Editing a minibinder against a Eubacteriales peptidase domain protein

The starting design is a 73-residue minibinder that lays a strand alongside a strand of its target, with a helix making contact on either side. The target is a peptidase S24/S26A/S26B/S26C domain-containing protein from Eubacteriales, possibly just one domain of it. All structures and binding effects here are computed estimates, with no experimental test behind them.

Target sequence: MKVVDNESYLKEMLFLLQENRQIAIPVSGNSMTPFLCGGRDFVILRKCEKNELRTGDIVLYQRIQGQFVLHRIQKIRGQNFYAIGDAQSVVEGPISVERICGKVYGIQRKGRWLGHRNFFDWFFKKIWIHVIPLRRHILIIWNRIHFSLAFCFQKCGKQI

Starting binder: MEVDYKKFFEKYPDYFKGDGIILLFGDDPSEEVPEEYLDYFRYDKELKLWVIRFTEESLKEFVKYYREFKKKQ

Predicted starting complex, target first:
């Protein structure tokens, strides 16, 4: 699985998105873990209209500093939105909706394309975005459980 | 212009296992792209779907000519 992190080719992809083409790209980074993992997963992107954006959608947008970010919409307020990675506890925003380059319409997770009734998609879209105040504590407890299990098995110390 | 990538994946499960950037066309690319790129498209008649895979460098080259071709139309 290939990681995408080069701004130069992303500008070409923006043009193709503006031409209403669907583009499959690999997920990079770990800010959307455990739902999406860099080096493992793919997303299908397409241009969307501003009125199609909903809380819980995953969007590709460009920060003022130039980074391309794939994060979940936490809320929309007028011409701005607020976003957060699923592995993060601090909301980013306000961000202009004009910075959105595309919306995720398809997800390949662990080599399988997600359908309408996927529990993890539903959970992260509908539940996880509403527990942001508790998220830091939940992630700390989760990480301690996984670290302890990985240590006890002493297999390979894999990333969790 | 919306294409059914899910039916393509079910029919060709190994196509997304590689690396690269994948572009999907729901219409015949012969009128939209330079002739030299047509041989790189994979076409499925039942799905009416054309798919092409790029590296980062080849995508940049393609988009350069794709922009020029679109202007002539």
């Amino acid at each position: 699985m290939k990681v995408v992190d080069n701004e130069s080719y992303l500008k070409e992809m923006l043009f193709l998105l503006q031409e209403n083409r669907q583009i499959a790209i690999p997920v990079s980074g770990n800010s959307m873990t455990p739902f999406l993992c860099g080096g493992r997963d793919f997303v299908i992107l397409r241009k969307c209209e501003k009125n199609e954006l909903r809380t819980g959608d995953i969007v590709l947008y460009q920060r003022i500093q130039g980074q391309f970010v794939l994060h979940r919409i936490q809320k929309i307020r007028g011409q701005n939105f607020y976003a957060i990675g699923d592995a993060q506890s601090v909301v980013e925003g306000p961000i202009s909706v004009e910075r959105i380059c595309g919306k995720v319409y398809g997800i390949q997770r662990k080599g399988r394309w997600l359908g309408h009734r996927n529990f993890f998609d539903w959970f992260f879209k509908k539940i996880w975005i509403h527990v942001i105040p508790l998220r830091r504590h939940i992630l700390i407890i989760w990480n301690r459980i996984h670290f302890s299990l990985a240590f006890c098995f002493q297999k390979c110390g894999k990333q969790i | 212009m919306e294409v059914d990538y899910k039916k393509f994946f079910e029919k060709y499960p190994d196509y997304f296992k590689g690396d690269g950037i994948i572009l999907l066309f729901g219409d015949d690319p012969s009128e939209e792209v330079p002739e030299e790129y047509l041989d790189y498209f994979r076409y499925d008649k039942e799905l009416k779907l054309w798919v092409i895979r790029f590296t980062e460098e080849s995508l940049k080259e393609f988009v350069k000519y794709y922009r020029e071709f679109k202007k002539k139309q």

The binder's Ile22 and Leu24 form backbone hydrogen bonds with the target's Ala24 and Gln22. Its third helix runs along the target helix bearing Tyr9, Glu12, Phe15, Leu16 and Glu19, while its first helix and the following loop reach the target's Ile44 and Trp113. Each mutant is made from the best design so far and compared with it. Edits always refer to the binder.

The first mutant changes glutamate 56 to methionine, and the modelled interface deteriorates. From the third helix, Glu56 hydrogen bonds to the target's Ser8 and leans on its Tyr9. Methionine keeps the tyrosine contact but loses the hydrogen bond, which may account for the cost. The edit is dropped.

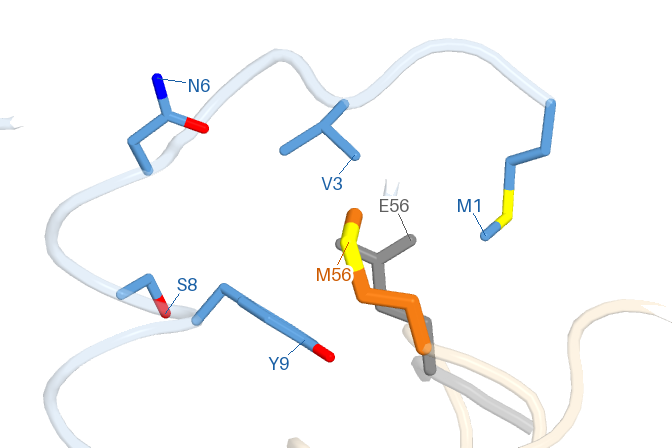
Glutamate 56 to methionine near the target's Ser8 and Tyr9, with the old side chain gray, the new one orange and target residues blue. Dashes in these pictures mark polar contacts in a single prediction; a bond that most other predictions lack is treated as absent in the text.

Changing leucine 24 to arginine and phenylalanine 25 to aspartate is predicted to weaken binding greatly. These strand residues originally lie against the target's Gln22 and Arg21, and the mutant has no reliable placement. Charged groups may be poor substitutes for this hydrophobic packing, even with an arginine nearby to attract the aspartate. Neither edit is kept, and neither can be blamed alone.

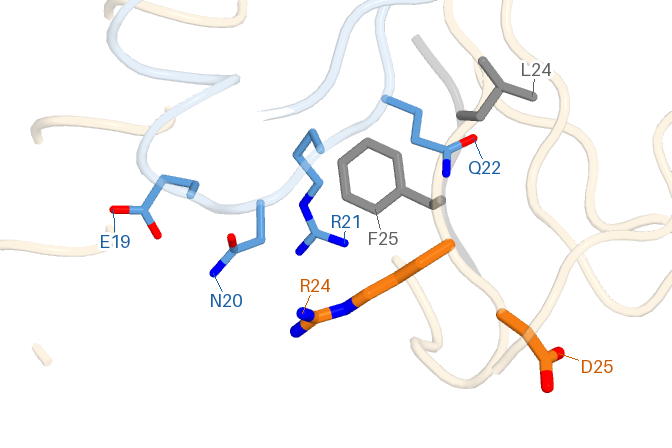
Leucine 24 to arginine and phenylalanine 25 to aspartate, laid onto the earlier pose beside the target's Arg21 and Gln22.

With valine 3 changed to histidine and phenylalanine 62 to isoleucine, the modelled interface deteriorates. Loop position 3 has no consistent target contact in either form, and position 62 in the third helix gives up only a glancing touch on the target's Leu16. Elsewhere, the binder's Glu32 loses its salt bridge to the target's Arg21, while the binder's Arg67 gains one to the target's Glu12. The effect may be indirect, and the pair is discarded.

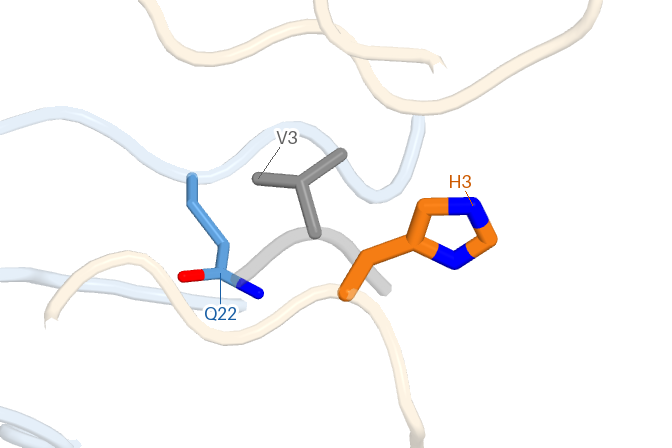
Valine 3 to histidine, shown with the target's Gln22.

Next, leucine 24 to phenylalanine is predicted to strengthen binding. The backbone pairing and side-chain contact with the target's Gln22 survive, and the ring also reaches the target's Ile44. A larger hydrophobic group plausibly covers this surface more fully. This mutant becomes the best design so far.

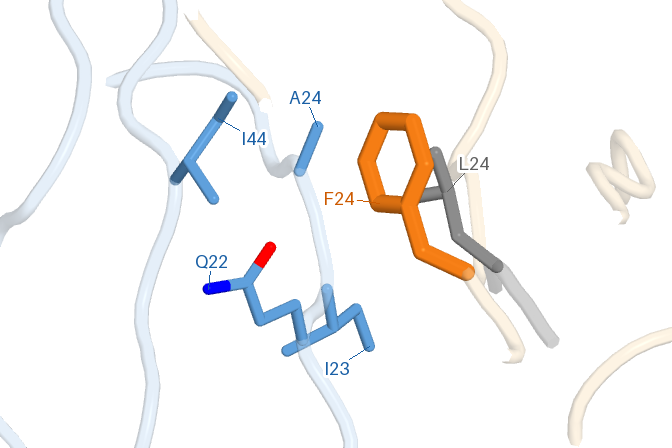
Leucine 24 to phenylalanine among the target's Gln22, Ile23, Ala24 and Ile44.

Phenylalanine 9 to tryptophan leaves the modelled interface about as good as before. This first-helix position rests against the target's Trp113, and the bigger ring adds a contact with the target's Gln108. There appears to be room for the bulk but no net reward, so Phe9 stays.

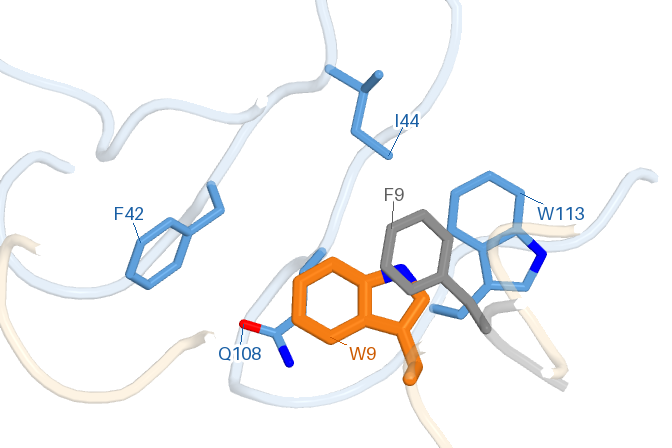
Phenylalanine 9 to tryptophan near the target's Gln108 and Trp113.

When isoleucine 21 goes to tryptophan and valine 63 to histidine, the modelled interface deteriorates sharply. Ile21, on the binder's strand, had met the target's Tyr9 and Ile23, while Val63, on the third helix, had nestled among the target's Glu12, Phe15 and Leu16. No dependable pose remains. Crowding or the burial of a polar ring could be responsible, and both edits are set aside.

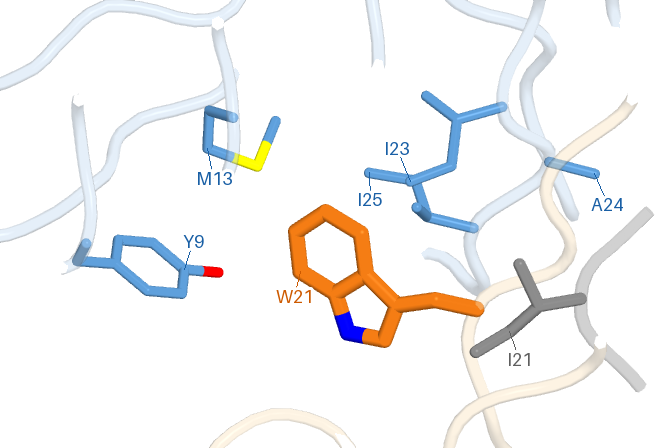
Isoleucine 21 to tryptophan, with the target's Tyr9, Met13 and Ile23.

Lysine 60 to valine makes little difference to predicted binding. Valine preserves this third-helix position's packing against the target's Tyr9 and Glu12, but both it and the binder's Glu56 lack hydrogen bonds to the target's Ser8. A new salt bridge from the binder's Arg67 to the target's Glu12 may compensate. Evidently the bonds to Ser8 are not always needed, although Lys60 is retained.

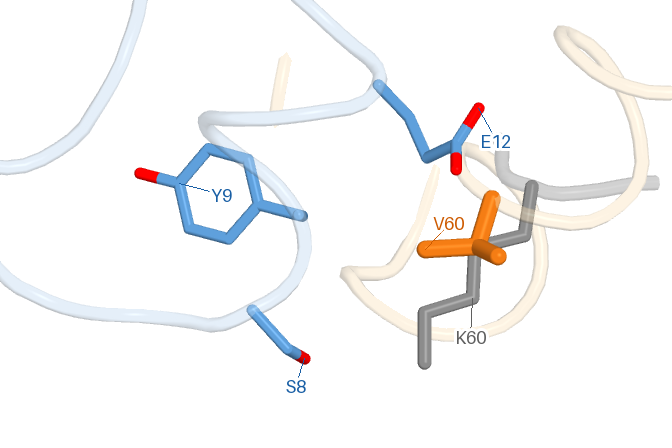
Lysine 60 to valine beside the target's Ser8, Tyr9 and Glu12.

Returning phenylalanine 24 to leucine while changing serine 58 to glycine leaves predicted binding roughly level. Position 58, in the third helix, has no stable target contact either way. Leucine keeps the backbone pairing and this time touches the target's Ile44 too, so that contact cannot be the whole explanation for phenylalanine's earlier advantage. The accompanying edit clouds the comparison, and Phe24 and Ser58 remain.

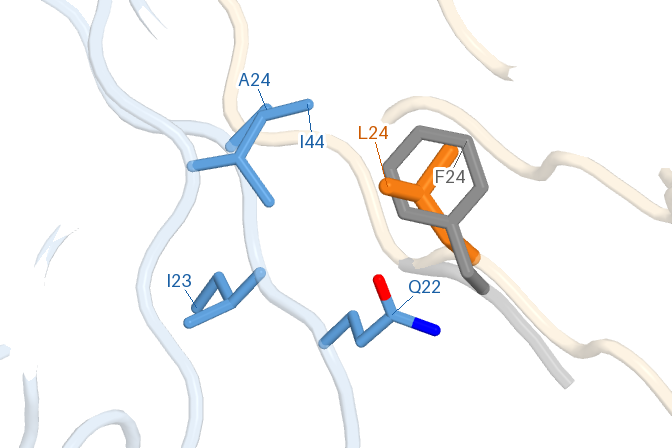
Phenylalanine 24 to leucine, with the target's Gln22, Ala24 and Ile44.

Leucine 59 to glycine is predicted to weaken binding severely. Leu59 extends from the third helix onto the target's Tyr9, whereas glycine only grazes the target's Tyr9 and Met13, and nearby hydrogen bonds to the target's Ser8 vanish. Removing the side chain probably leaves a hollow and loosens the helix. The leucine is kept.

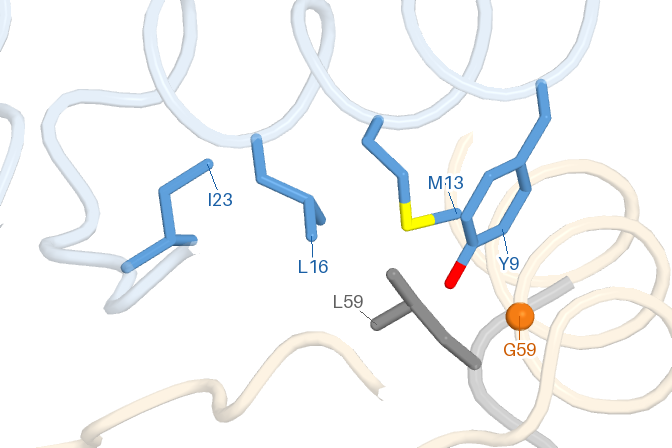
Leucine 59 to glycine facing the target's Tyr9, Met13, Leu16 and Ile23.

On changing phenylalanine 9 to isoleucine, the modelled interface improves. Isoleucine holds on to the target's Trp113 and adds its Gln108, but tryptophan did the same without benefit. The difference may lie in how the smaller side chain lets the first helix settle. The binder's Tyr5 trades a hydrogen bond to the backbone of the target's Tyr105 for one to the target's Gln22, and the backbone of the binder's Met1 now bonds to the target's Gln22 and Arg46. Ile9 joins Phe24 in the best design so far.

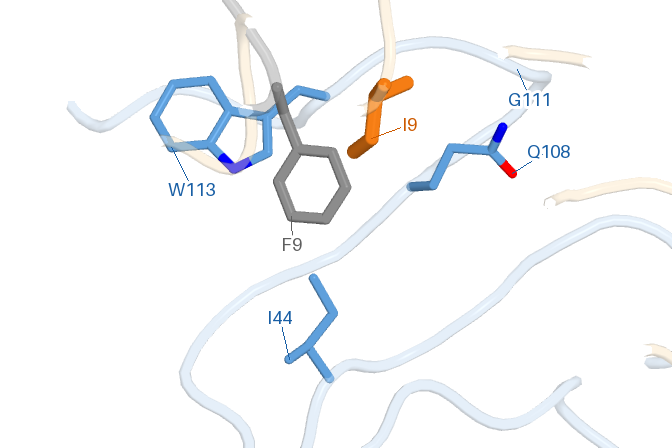
Phenylalanine 9 to isoleucine near the target's Ile44, Gln108 and Trp113.

The mutant combining phenylalanine 24 to lysine with phenylalanine 25 to isoleucine is predicted to weaken binding drastically. The original rings cover the target's strand and loop from Arg21 to Ala24, and without them the binder finds no convincing position. This again suggests that a positive charge at position 24 is unwelcome, though here too position 25 changes alongside it. Both edits are dropped.

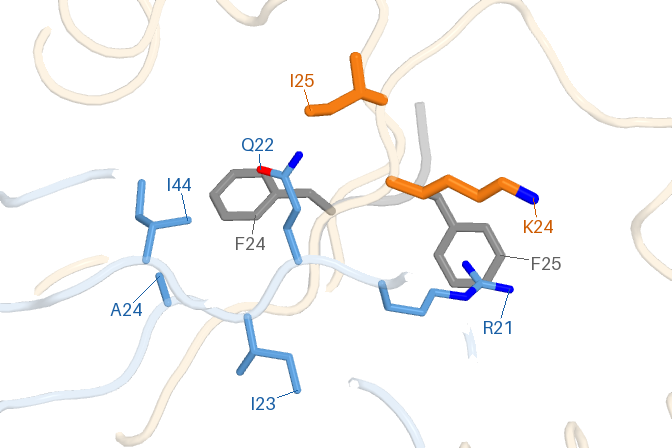
Phenylalanine 24 to lysine and phenylalanine 25 to isoleucine, with the target's Arg21 through Ala24 and Ile44.

With phenylalanine 16 to tyrosine, the modelled interface deteriorates markedly. In the best design so far, this loop residue sits against the target's Phe42 and Gln108. Tyrosine makes no lasting contact, the binder shifts, and the hydrogen bonds from its Met1 are lost. Only a hydroxyl has been added, so the site may lack either room or a hydrogen-bonding partner for it. Phe16 stays.

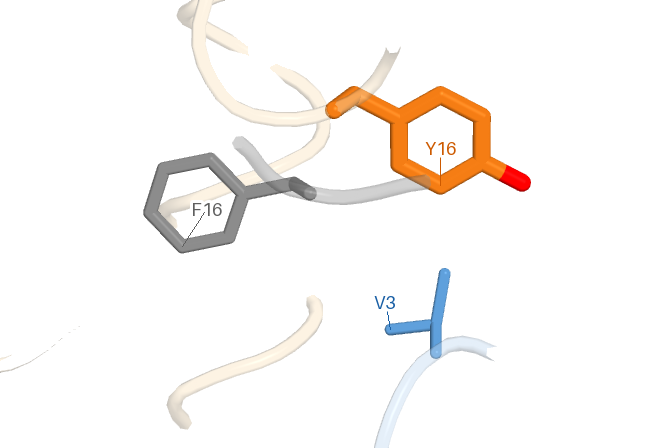
Phenylalanine 16 to tyrosine, with the old binder laid onto the new pose and the target's Val3 drawn.

Together, phenylalanine 25 to tryptophan and leucine 59 to phenylalanine are predicted to strengthen binding. Trp25 lies against the target's Arg21, as its predecessor did. Position 59, already touching the target's Tyr9 and Glu12, now extends to its Met13 and Leu16. Fuller coverage of this largely hydrophobic helix face is a plausible cause, but the credit cannot be divided between the edits. Both are carried forward.

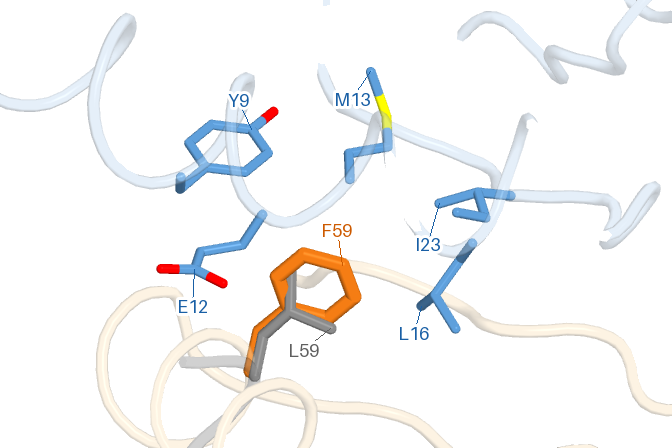
Leucine 59 to phenylalanine among the target's Tyr9, Glu12, Met13, Leu16 and Ile23.

Phenylalanine 59 to proline makes the modelled interface deteriorate steeply. The broad contact with the target's helix shrinks to a brush with its Tyr9, and the binder's Ile21 also leaves that tyrosine. Like glycine, proline probably fills too little space, and its lack of a backbone amide hydrogen can disrupt a helix. The edit is not adopted.

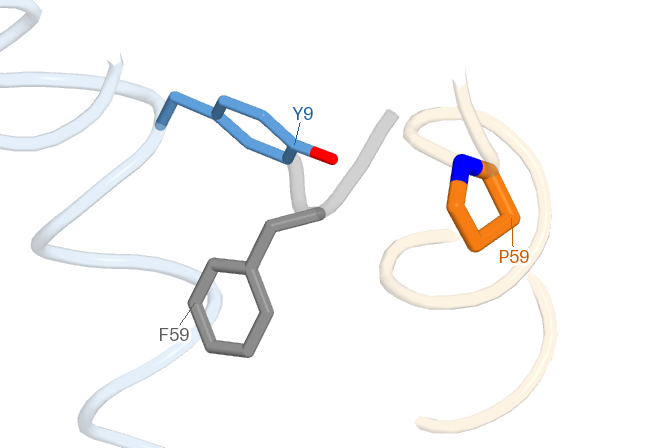
Phenylalanine 59 to proline, with the old binder laid onto the new pose beside the target's Tyr9.

After glycine 20 is changed to asparagine, predicted binding is essentially unchanged. Both versions of this loop residue merely skim the target's Ala24, Pro26 and Phe42, with asparagine also approaching the target's Ile25. The position seems too peripheral for this edit to matter much, and Gly20 remains.

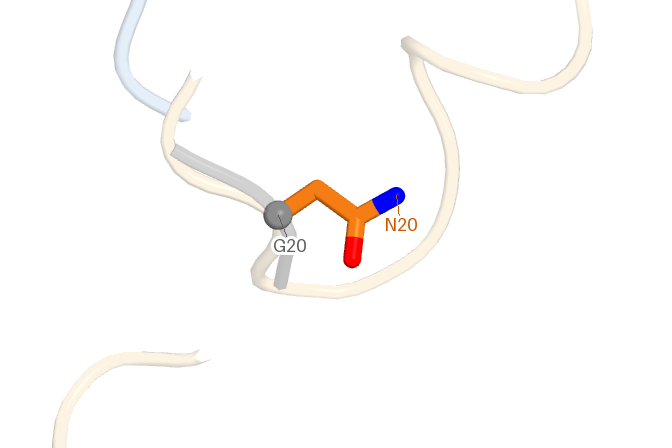
Glycine 20 to asparagine, with no target residue close enough to be drawn.

For leucine 23 to isoleucine, the modelled interface holds steady. This strand position keeps its contact with the target's Leu16 and loses the one with the target's Ile23, while the backbone of the binder's Trp25 gains a hydrogen bond to the target's Arg21. Either hydrophobic shape appears to serve, and the leucine is left in place.

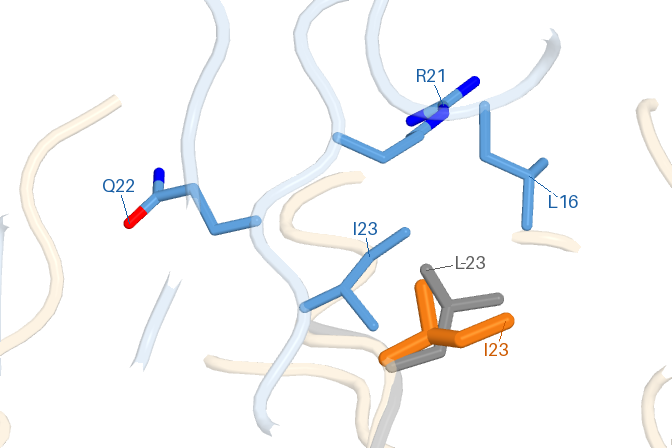
Leucine 23 to isoleucine near the target's Leu16, Arg21 and Ile23.

Changing phenylalanine 16 to alanine along with phenylalanine 59 to lysine is predicted to weaken binding substantially. One ring had met the target's Phe42 and Gln108, the other the target's helix, and the mutant cannot be placed with any certainty. Lost packing and a charge on a hydrophobic surface could each contribute. Neither edit is retained.

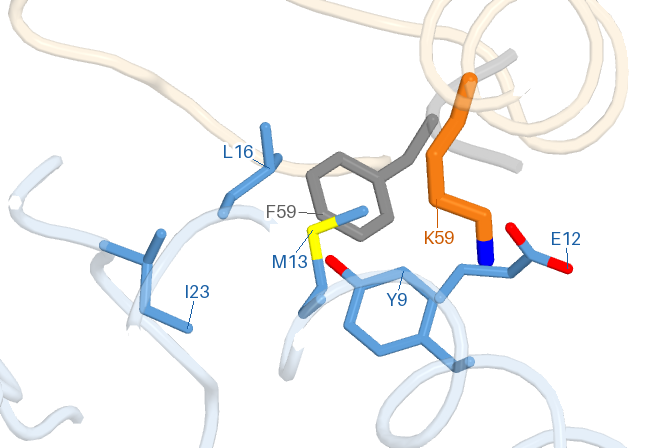
Phenylalanine 59 to lysine facing the target's Tyr9, Glu12, Met13 and Leu16.

The best design overall carries phenylalanine 9 to isoleucine, leucine 24 to phenylalanine, phenylalanine 25 to tryptophan and leucine 59 to phenylalanine. Its interface is modelled with confidence, and it is predicted to bind far better than the starting design.

Final binder: MEVDYKKFIEKYPDYFKGDGIILFWGDDPSEEVPEEYLDYFRYDKELKLWVIRFTEESFKEFVKYYREFKKKQ

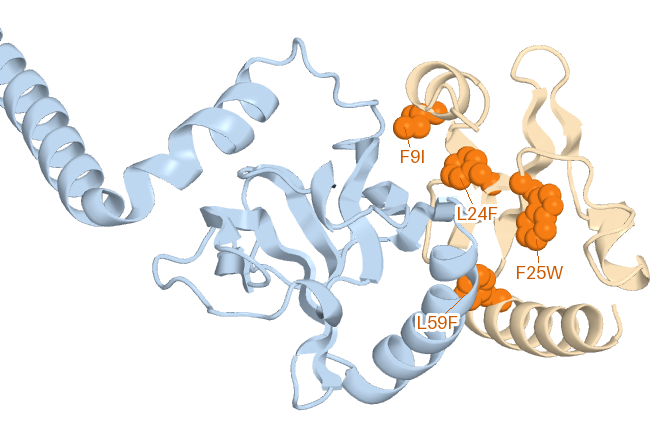
The whole final complex, with the target pale blue, the binder pale orange and the side chains that differ from the start as orange spheres.

For this target, the predictions favor a paired strand flanked by hydrophobic packing. Binder positions 22 and 24 supply the backbone bonds to the target's Ala24 and Gln22. Position 24 suits phenylalanine, with leucine close behind, and position 25 suits an aromatic ring against the target's Arg21. Along the target's helix, the predictions favor a large hydrophobic side chain at binder position 59, supported by compact ones at 21, 23 and 63 and by glutamate over methionine at 56. On the other flank, they favor isoleucine over an aromatic ring at binder position 9, beside the target's Trp113, and phenylalanine at 16, beside the target's Phe42.

The clearest things to avoid are glycine or proline at binder position 59 and tyrosine at 16. Charges at 24, 25 or 59, alanine at 16 and bulky rings at 21 and 63 also look unfavorable, although that evidence comes only from paired edits.